Researcher: The starting design is a 94-residue minibinder against the regulatory protein GemA from Cardiobacterium.

Target sequence: MYIGNQTARIHIGKARLGMDDDTYRAFLQRLTGKSSSKDMSTGQRARVLMEMTRLGAFKDARRPLTRQQRACLGKWYDLRKRGIVQSKDKSSFNRYIKRHFGKNNLADLADDETNKLYNMLEGWLQGATESA

Starting design: SEEYEEIIEEIEKLIEKIFKAIEKLIYSLFDIADAVRAILSSKKTSKEEKKELKEIIDILEEIILILANFYKHPDFRDFLYEVLMEIFEELIEQ

The predicted pose of the binder on its target:
């Protein structure tokens, strides 16, 4: 993570959390012993960004899939097991999602997009089953 | 498909535990770096020791960055899914 990218991202996080300058400086001091992001090491800035993510400033990419997202993933593995989809890795599912929704992965889909994906996969599975 | 949904739920639980373990490791490395910085600031620490301690801090911060970037990367979650799905499929066949 570059110094410029980290510093800019910390300032975005400050704004998103609604921190005034005094609150922000106290927050930085508590986590790192420094009152300005420019004075921090790269590791100290990473610590600040991790804490800002916990507080809700940034999307946590480690969050579990929703129930409907898991249902979509289950349909994909079922298609793969049946040989309807030839890829053995999740990266082909990510390419399918990117092609149809413009999103990089399943976790990025909105609820309406996830429901649409589920119906697409169910239709695909049903169509292939009728051919057999 | 219902079988896959149950497996996926278990995989999600395991991934959560793995992420929490990695996060705990990262915070432990922050604590170690803080302890080294405290030694670095001590009057008892010689000039030569301070130089070595600064190098240790640099190494710790490099490890922290590698772990923090690695565990945030979407490809890591996808990798864990494929590994864990393979394991669960093997267990079902037994």
């Amino acid at each position: 993570m570059y110094i410029g990218n980290q510093t800019a991202r910390i300032h975005i996080g400050k704004a998103r959390l609604g921190m005034d300058d005094d609150t922000y400086r106290a927050f930085l001091q508590r986590l790192t012993g420094k009152s300005s992001s420019k004075d921090m090491s790269t590791g100290q800035r990473a610590r600040v960004l991790m804490e800002m993510t916990r507080l809700g400033a940034f999307k946590d990419a480690r969050r579990p899939l929703t129930r409907q997202q898991r249902a979509c993933l289950g349909k994909w593995y079922d298609l793969r097991k049946r040989g309807i989809v030839q890829s053995k890795d999740k990266s082909s599912f990510n390419r399918y999602i990117k092609r149809h929704f413009g999103k990089n992965n399943l976790a990025d889909l909105a609820d309406d997009e996830t429901n649409k994906l589920y119906n697409m996969l169910e239709g695909w599975l049903q169509g292939a089953t009728e051919s057999a | 498909s219902e079988e896959y949904e149950e497996i996926i739920e278990e995989i999600e639980k395991l991934i959560e535990k793995i992420f929490k373990a990695i996060e705990k490791l990262i915070y432990s490395l922050f604590d170690i770096a803080d302890a080294v910085r405290a030694i670095l600031s001590s009057k008892k620490t010689s000039k030569e020791e301070k130089k070595e301690l600064k190098e240790i801090i640099d190494i710790l911060e490099e490890i922290i960055l590698i772990l923090a970037n690695f565990y945030k990367h979407p490809d890591f979650r996808d990798f864990l899914y494929e590994v864990l799905m393979e394991i669960f499929e093997e267990l079902i066949e037994q």

How does it sit on the target?

Modeller: The structures and binding outcomes here are all computed predictions, not measurements. The binder has three helices. Helix 1 runs from target Y77 and L73, past R62, to M50 and R47. Helix 2 meets target S41, T42 and G43. Helix 3 hydrogen-bonds to the target's loop at R62 and R63, and lays its own Y81 and M85 against target L73 and Y77, respectively.

Researcher: Binder K72, in helix 2, only grazes target M50 and A61. How does K to L at position 72 affect recognition?

Modeller: Predicted recognition improves, and the mutation is kept. Leucine settles against target L49, M50 and T53, while binder R37, E61 and N69 gain hydrogen bonds. This largely nonpolar patch probably suits leucine better than a charged lysine.

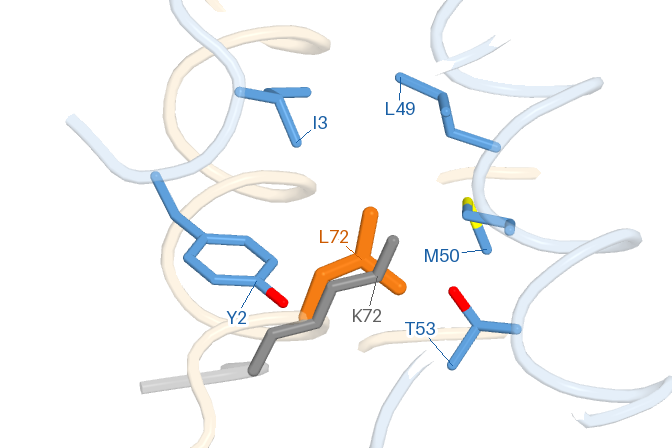
K to L at position 72, with the old side chain gray, the new one orange, and target Y2, I3, L49, M50 and T53 blue. Throughout, dashed lines are the polar contacts of just the one model drawn; the text follows the consensus of the predictions, so the two can differ.

Researcher: Binder L65, in helix 2, touches target I3 and T42. Is L to K at position 65 expected to enhance or reduce affinity?

Modeller: It is expected to do neither, so leucine stays. Lysine loses target I3 but keeps T42, and binder N69 loses its hydrogen bonds to the target backbone. The lysine's hydrocarbon stem may partly stand in for leucine.

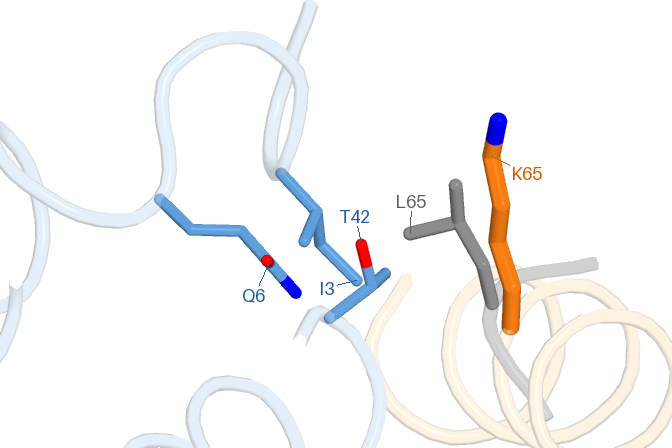
L to K at position 65, beside target I3, Q6 and T42.

Researcher: In binder helix 1, E12 now touches target R70, F19 meets target A61 and R62, and S28 has no lasting contact. With E to S at position 12, F to Y at position 19 and S to A at position 28, would binding remain the same?

Modeller: No, it is predicted to increase, and all three carry forward. S12 only brushes target R70, Y19 rests on target R62, and A28 stays out of contact. Binder E9 now reaches target R70, perhaps because serine leaves room, though no single mutation can take the credit.

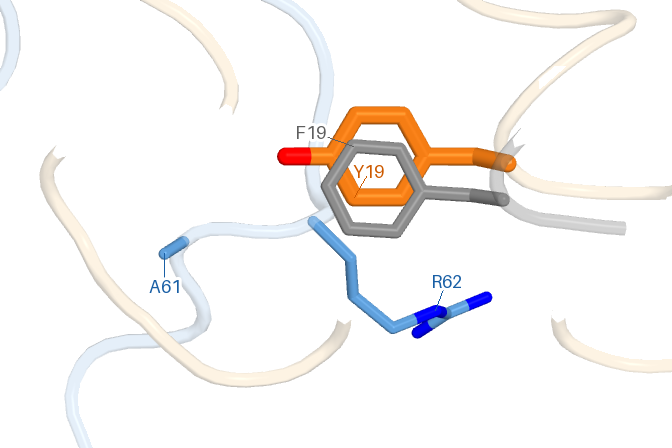
F to Y at position 19, beside target A61 and R62.

Researcher: Binder D34, in helix 1, forms a salt bridge with target R47. What does D to T at position 34 do to recognition?

Modeller: Modelled recognition looks essentially the same, so aspartate stays. Threonine makes no stable contact, while binder Y27 picks up target R47. The bridge seems dispensable, perhaps because neighbouring contacts compensate.

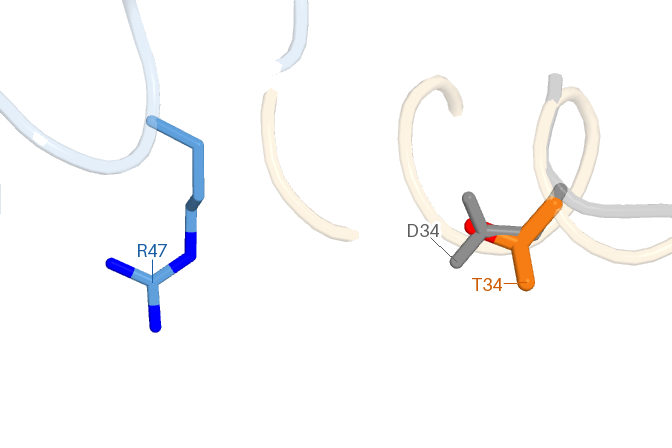
D to T at position 34, beside target R47.

Researcher: Binder E61, in helix 2, hydrogen-bonds to target S41. Binder R77, in helix 3, bonds to the backbone of target A61, R62 and R63 and touches P64. Should E to Q at position 61 with R to L at position 77 raise or lower affinity?

Modeller: The pair is expected to lower it and is dropped. Q61 keeps the bond to target S41, but L77 merely skims target R63. Leucine's side chain cannot hydrogen-bond to that loop, a plausible cause, although the charge lost at position 61 may also matter.

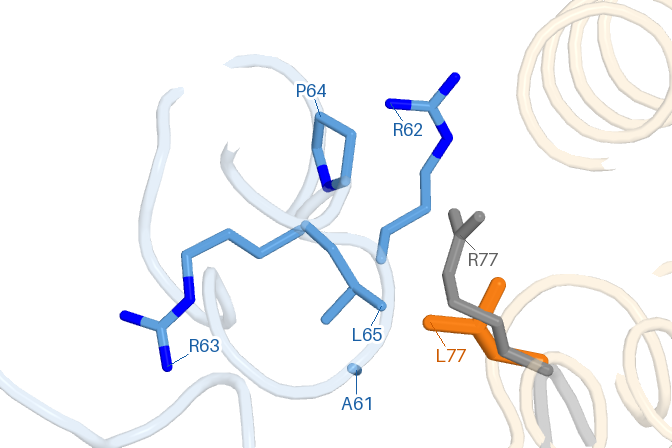
R to L at position 77, beside target A61, R62, R63, P64 and L65.

Researcher: In helix 1, binder S12 grazes target R70, while binder R37 hydrogen-bonds to target S41 and touches Q44. Would binding hold steady with S to Y at position 12 and R to T at position 37?

Modeller: No, predicted binding falls sharply, and neither is kept. Y12 lies against target L65 and R70, T37 loses touch with the target, and binder Y4, I8 and E16 shed contacts. Crowding by tyrosine, the loss of arginine's reach, or both could be responsible.

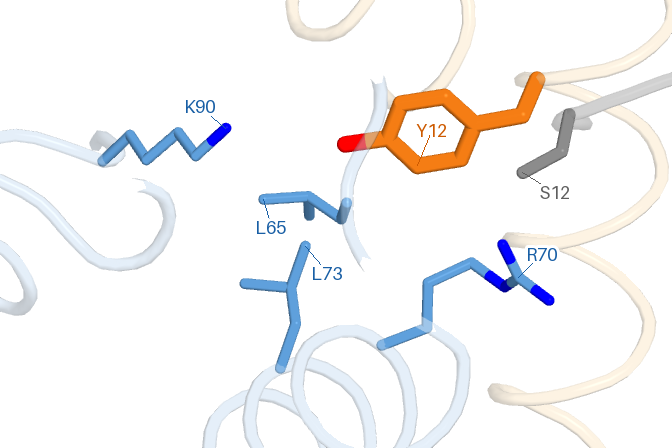
S to Y at position 12, beside target L65, R70, L73 and K90.

Researcher: Binder E16, Y19 and the loop residue H73 touch target P64, R62 and Y2, respectively. How does recognition respond to E to Q at position 16, Y to F at position 19 and H to S at position 73?

Modeller: It suffers in the prediction, so this candidate is set aside. Q16 keeps target P64 and F19 touches target A61 and R62, but S73 hardly reaches target Y2. Salt bridges to target R70 and K81 also disappear. Losing the histidine's packing may contribute, but the three effects cannot be separated.

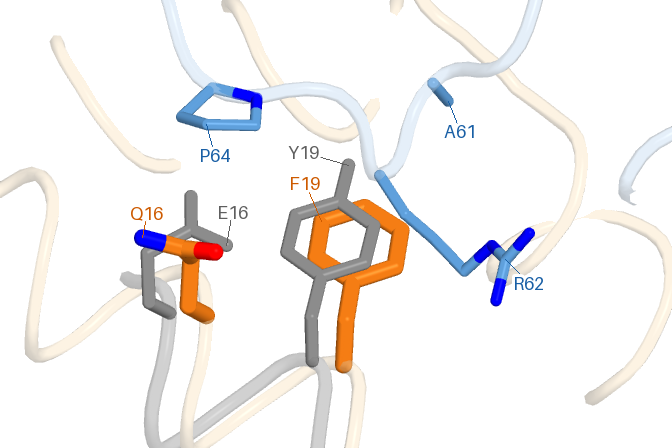
E to Q at position 16 and Y to F at position 19, beside target A61, R62 and P64.

Researcher: Binder M85, in helix 3, rests on target Y77. Is M to R at position 85 likely to enhance or reduce affinity?

Modeller: It is expected to reduce it greatly, so methionine stays. This candidate cannot be placed reliably on the target, leaving its contacts unknown. Presumably a charged group is poorly tolerated where methionine covers the aromatic ring, especially near target R80 and K81.

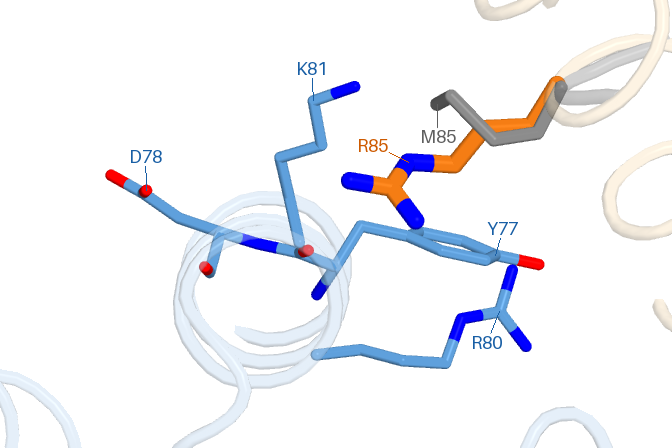
M to R at position 85, laid onto the earlier design's pose, beside target Y77, D78, R80 and K81.

Researcher: In helix 2, binder I64 skims target G43 and A46, and binder A68 skims target I3, A46 and M50. If I to T at position 64 and A to K at position 68 were the only differences from the best design so far, would binding remain the same?

Modeller: Yes, predicted binding is about the same, and neither is adopted. T64 has no lasting contact. K68 leans on target M50 while binder Y71 and L72 lose it, so the candidate may simply trade contacts.

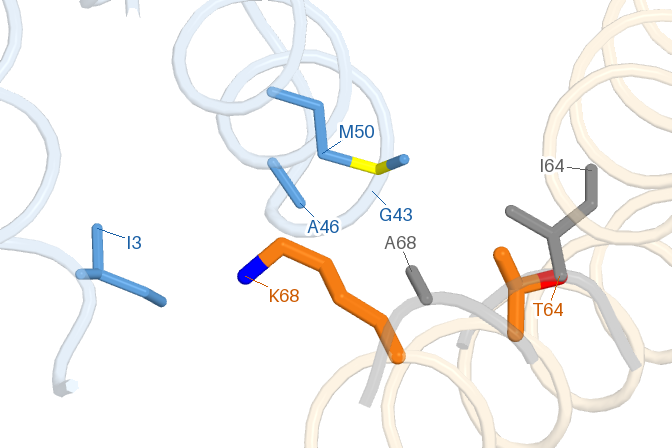
I to T at position 64 and A to K at position 68, beside target I3, G43, A46 and M50.

Researcher: Binder E93, at the end of helix 3, makes a salt bridge with target K81. How does E to K at position 93 affect recognition?

Modeller: Computed recognition is essentially unchanged, and glutamate stays. Lysine loses the bridge and finds no other partner. A side chain so near the terminus can probably turn toward solvent at little cost.

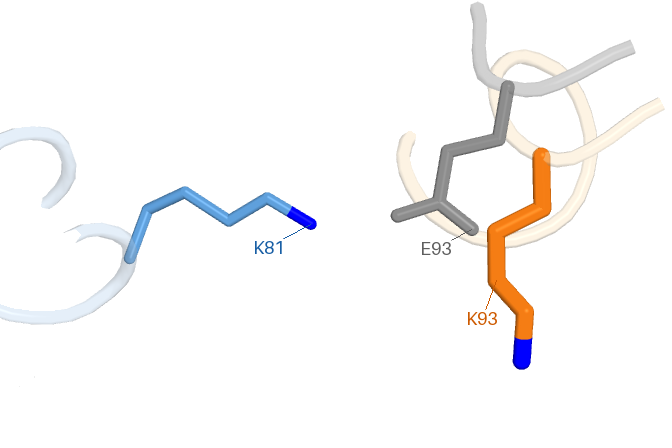
E to K at position 93, beside target K81.

Researcher: Binder I8, in helix 1, nestles against target R70, L73 and Y77. Should I to V at position 8 strengthen or weaken affinity?

Modeller: Neither is expected, so isoleucine remains. Valine reaches the same residues, suggesting that a slightly smaller branched, nonpolar side chain is enough.

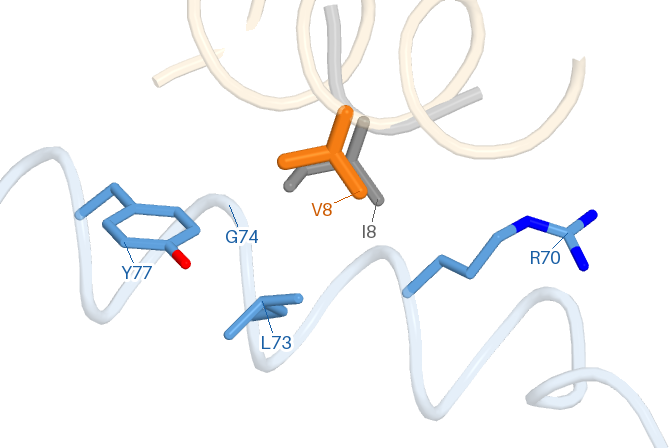
I to V at position 8, beside target R70, L73, G74 and Y77.

Researcher: Binder E61 hydrogen-bonds to target S41. If E to D at position 61 were the only difference, would binding remain the same?

Modeller: No, it is predicted to increase, making this the best design so far. Aspartate keeps that bond and adds one to the backbone of target G43, which binder I64 now rests against. The shorter side chain probably positions its negative charge well at the start of the target helix, where backbone NH groups are free.

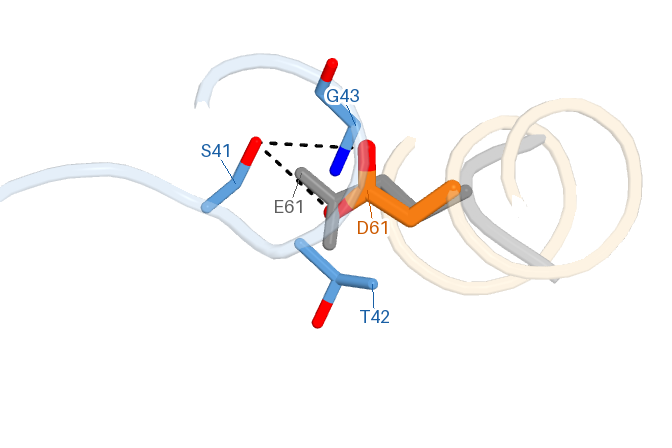
E to D at position 61, beside target S41, T42 and G43.

Researcher: Binder D61 now bonds to target S41 and G43. What does D to N at position 61 do to recognition?

Modeller: Predicted recognition suffers, so aspartate stays. Asparagine makes the same hydrogen bonds, so the contacts do not explain the loss. Charge is the likely difference, since the start of a helix favors a negative partner.

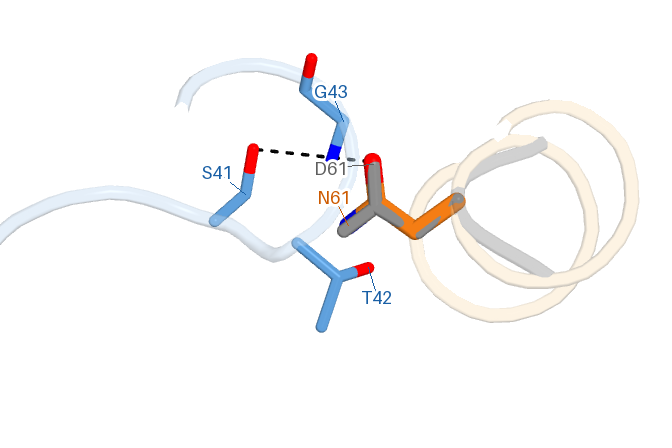
D to N at position 61, beside target S41, T42 and G43.

Researcher: Binder I64 sits against target G43. Is I to A at position 64 expected to enhance or reduce affinity?

Modeller: It is expected to reduce it, and isoleucine is retained. Alanine loses that contact, and binder N69 loses its bonds to target Y2 and I3. Threonine is tolerated in the earlier paired candidate, so some bulk may suffice, or this position may matter more with D61 present.

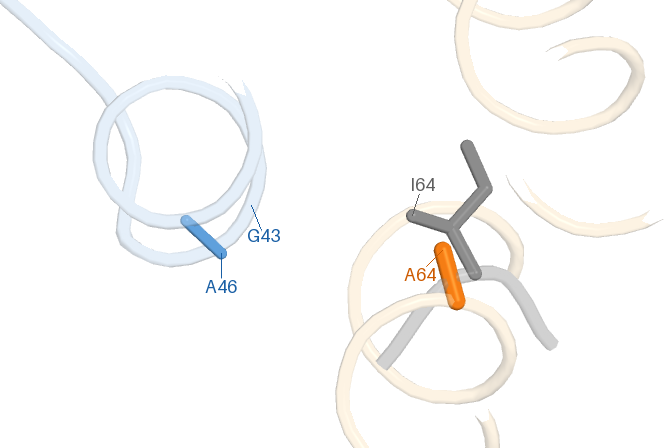
I to A at position 64, beside target G43 and A46.

Researcher: Binder L72 contacts target Y2, I3, M50 and T53. In helix 3, binder D78 grazes target N94, and binder Y81 covers target L65 and L73. Would binding be unchanged by L to A at position 72, D to Y at position 78 and Y to I at position 81?

Modeller: No, computed binding decreases, and none is kept. A72 only brushes target A61 and R62. Y78 meets target N105 and L106 and bonds to the backbone of A107, while I81 touches target L73 and Y77. Losing leucine's packing may outweigh these new contacts, though either other mutation could contribute.

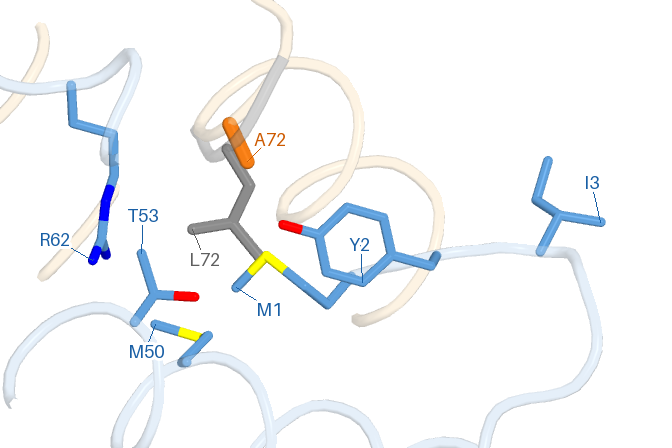
L to A at position 72, beside target M1, Y2, I3, M50, T53 and R62.

Researcher: Binder N69, in helix 2, touches target M1 and Y2 and hydrogen-bonds to the backbone of Y2 and I3. Binder R77 bonds to the backbone of target R62 and R63. How do N to D at position 69 and R to Q at position 77 affect recognition?

Modeller: Modelled recognition improves, and both carry forward. D69 keeps the backbone bonds and adds packing against target I3. Q77 rests on target R62 and bonds to it and to the R63 backbone. Binder E16 gains a salt bridge with target R62, while binder Y71 lets go of it. Aspartate may suit the target's amino terminus, and neutral glutamine its arginine-rich loop, but their contributions are not separated.

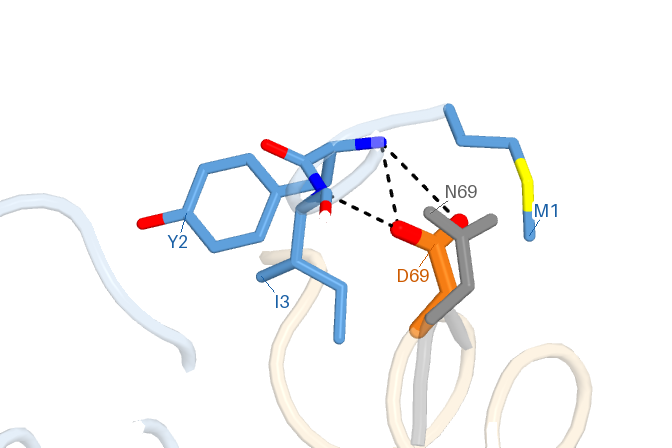
N to D at position 69, beside target M1, Y2 and I3.

Researcher: Binder E5, in helix 1, lightly touches target A71. Should E to M at position 5 raise or lower affinity?

Modeller: It is expected to lower it, so glutamate stays. Methionine lies against target R70 and A71, but binder S1 and L72 lose hydrogen bonds to target K75 and R62, respectively. A negative charge may serve this basic surface better than extra packing.

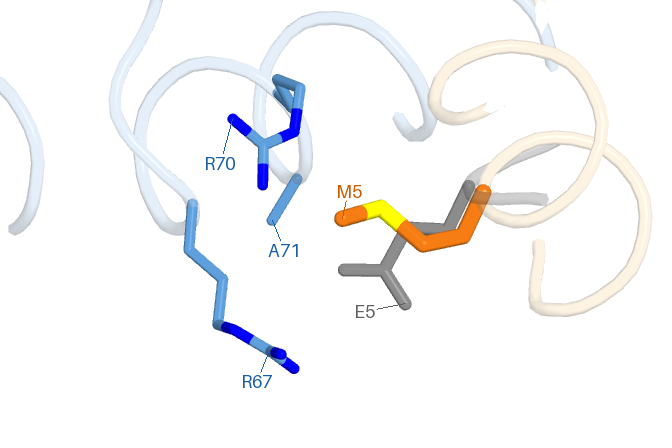
E to M at position 5, beside target R67, R70 and A71.

Researcher: Which design comes out best overall?

Modeller: The one combining S12, Y19, A28, D61, D69, L72 and Q77. It is predicted to bind far better than the starting design, with a confidently modelled interface.

Final design: SEEYEEIIEEISKLIEKIYKAIEKLIYALFDIADAVRAILSSKKTSKEEKKELKEIIDILDEIILILADFYLHPDFQDFLYEVLMEIFEELIEQ

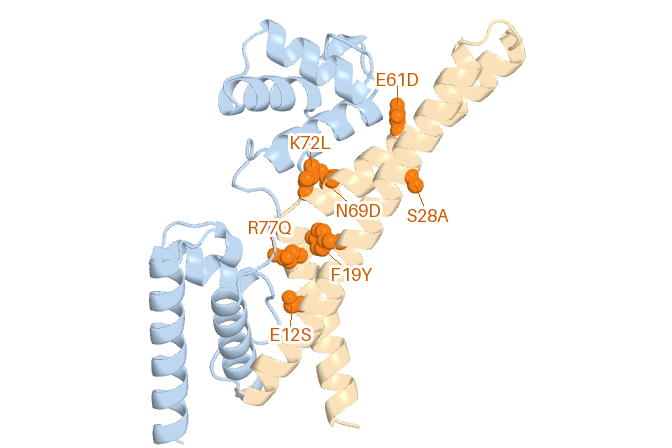
The whole final complex, with the target pale blue, the binder pale orange, and side chains that differ from the start as orange spheres.

Researcher: What does this target want from a binder?

Modeller: The predictions favor nonpolar side chains on two patches. Around target M50 and T53, that means leucine at binder position 72. Around target L73 and Y77, it means methionine at 85 and isoleucine or valine at 8, alongside binder Y4 and Y81.

They also favor polar groups facing exposed target backbone. The clearest case is aspartate at binder position 61, against target S41 and G43, supported by isoleucine at 64. Aspartate at 69 and glutamine at 77 are favored as a pair, meeting the target's amino terminus and its R62 loop. The salt bridges from binder positions 34 and 93 appear optional.

The predictions argue against arginine at binder position 85, asparagine at 61, alanine at 64 and methionine at 5. Less certainly, because they come with other mutations, they also disfavor tyrosine at 12, threonine at 37, alanine at 72 and leucine at 77.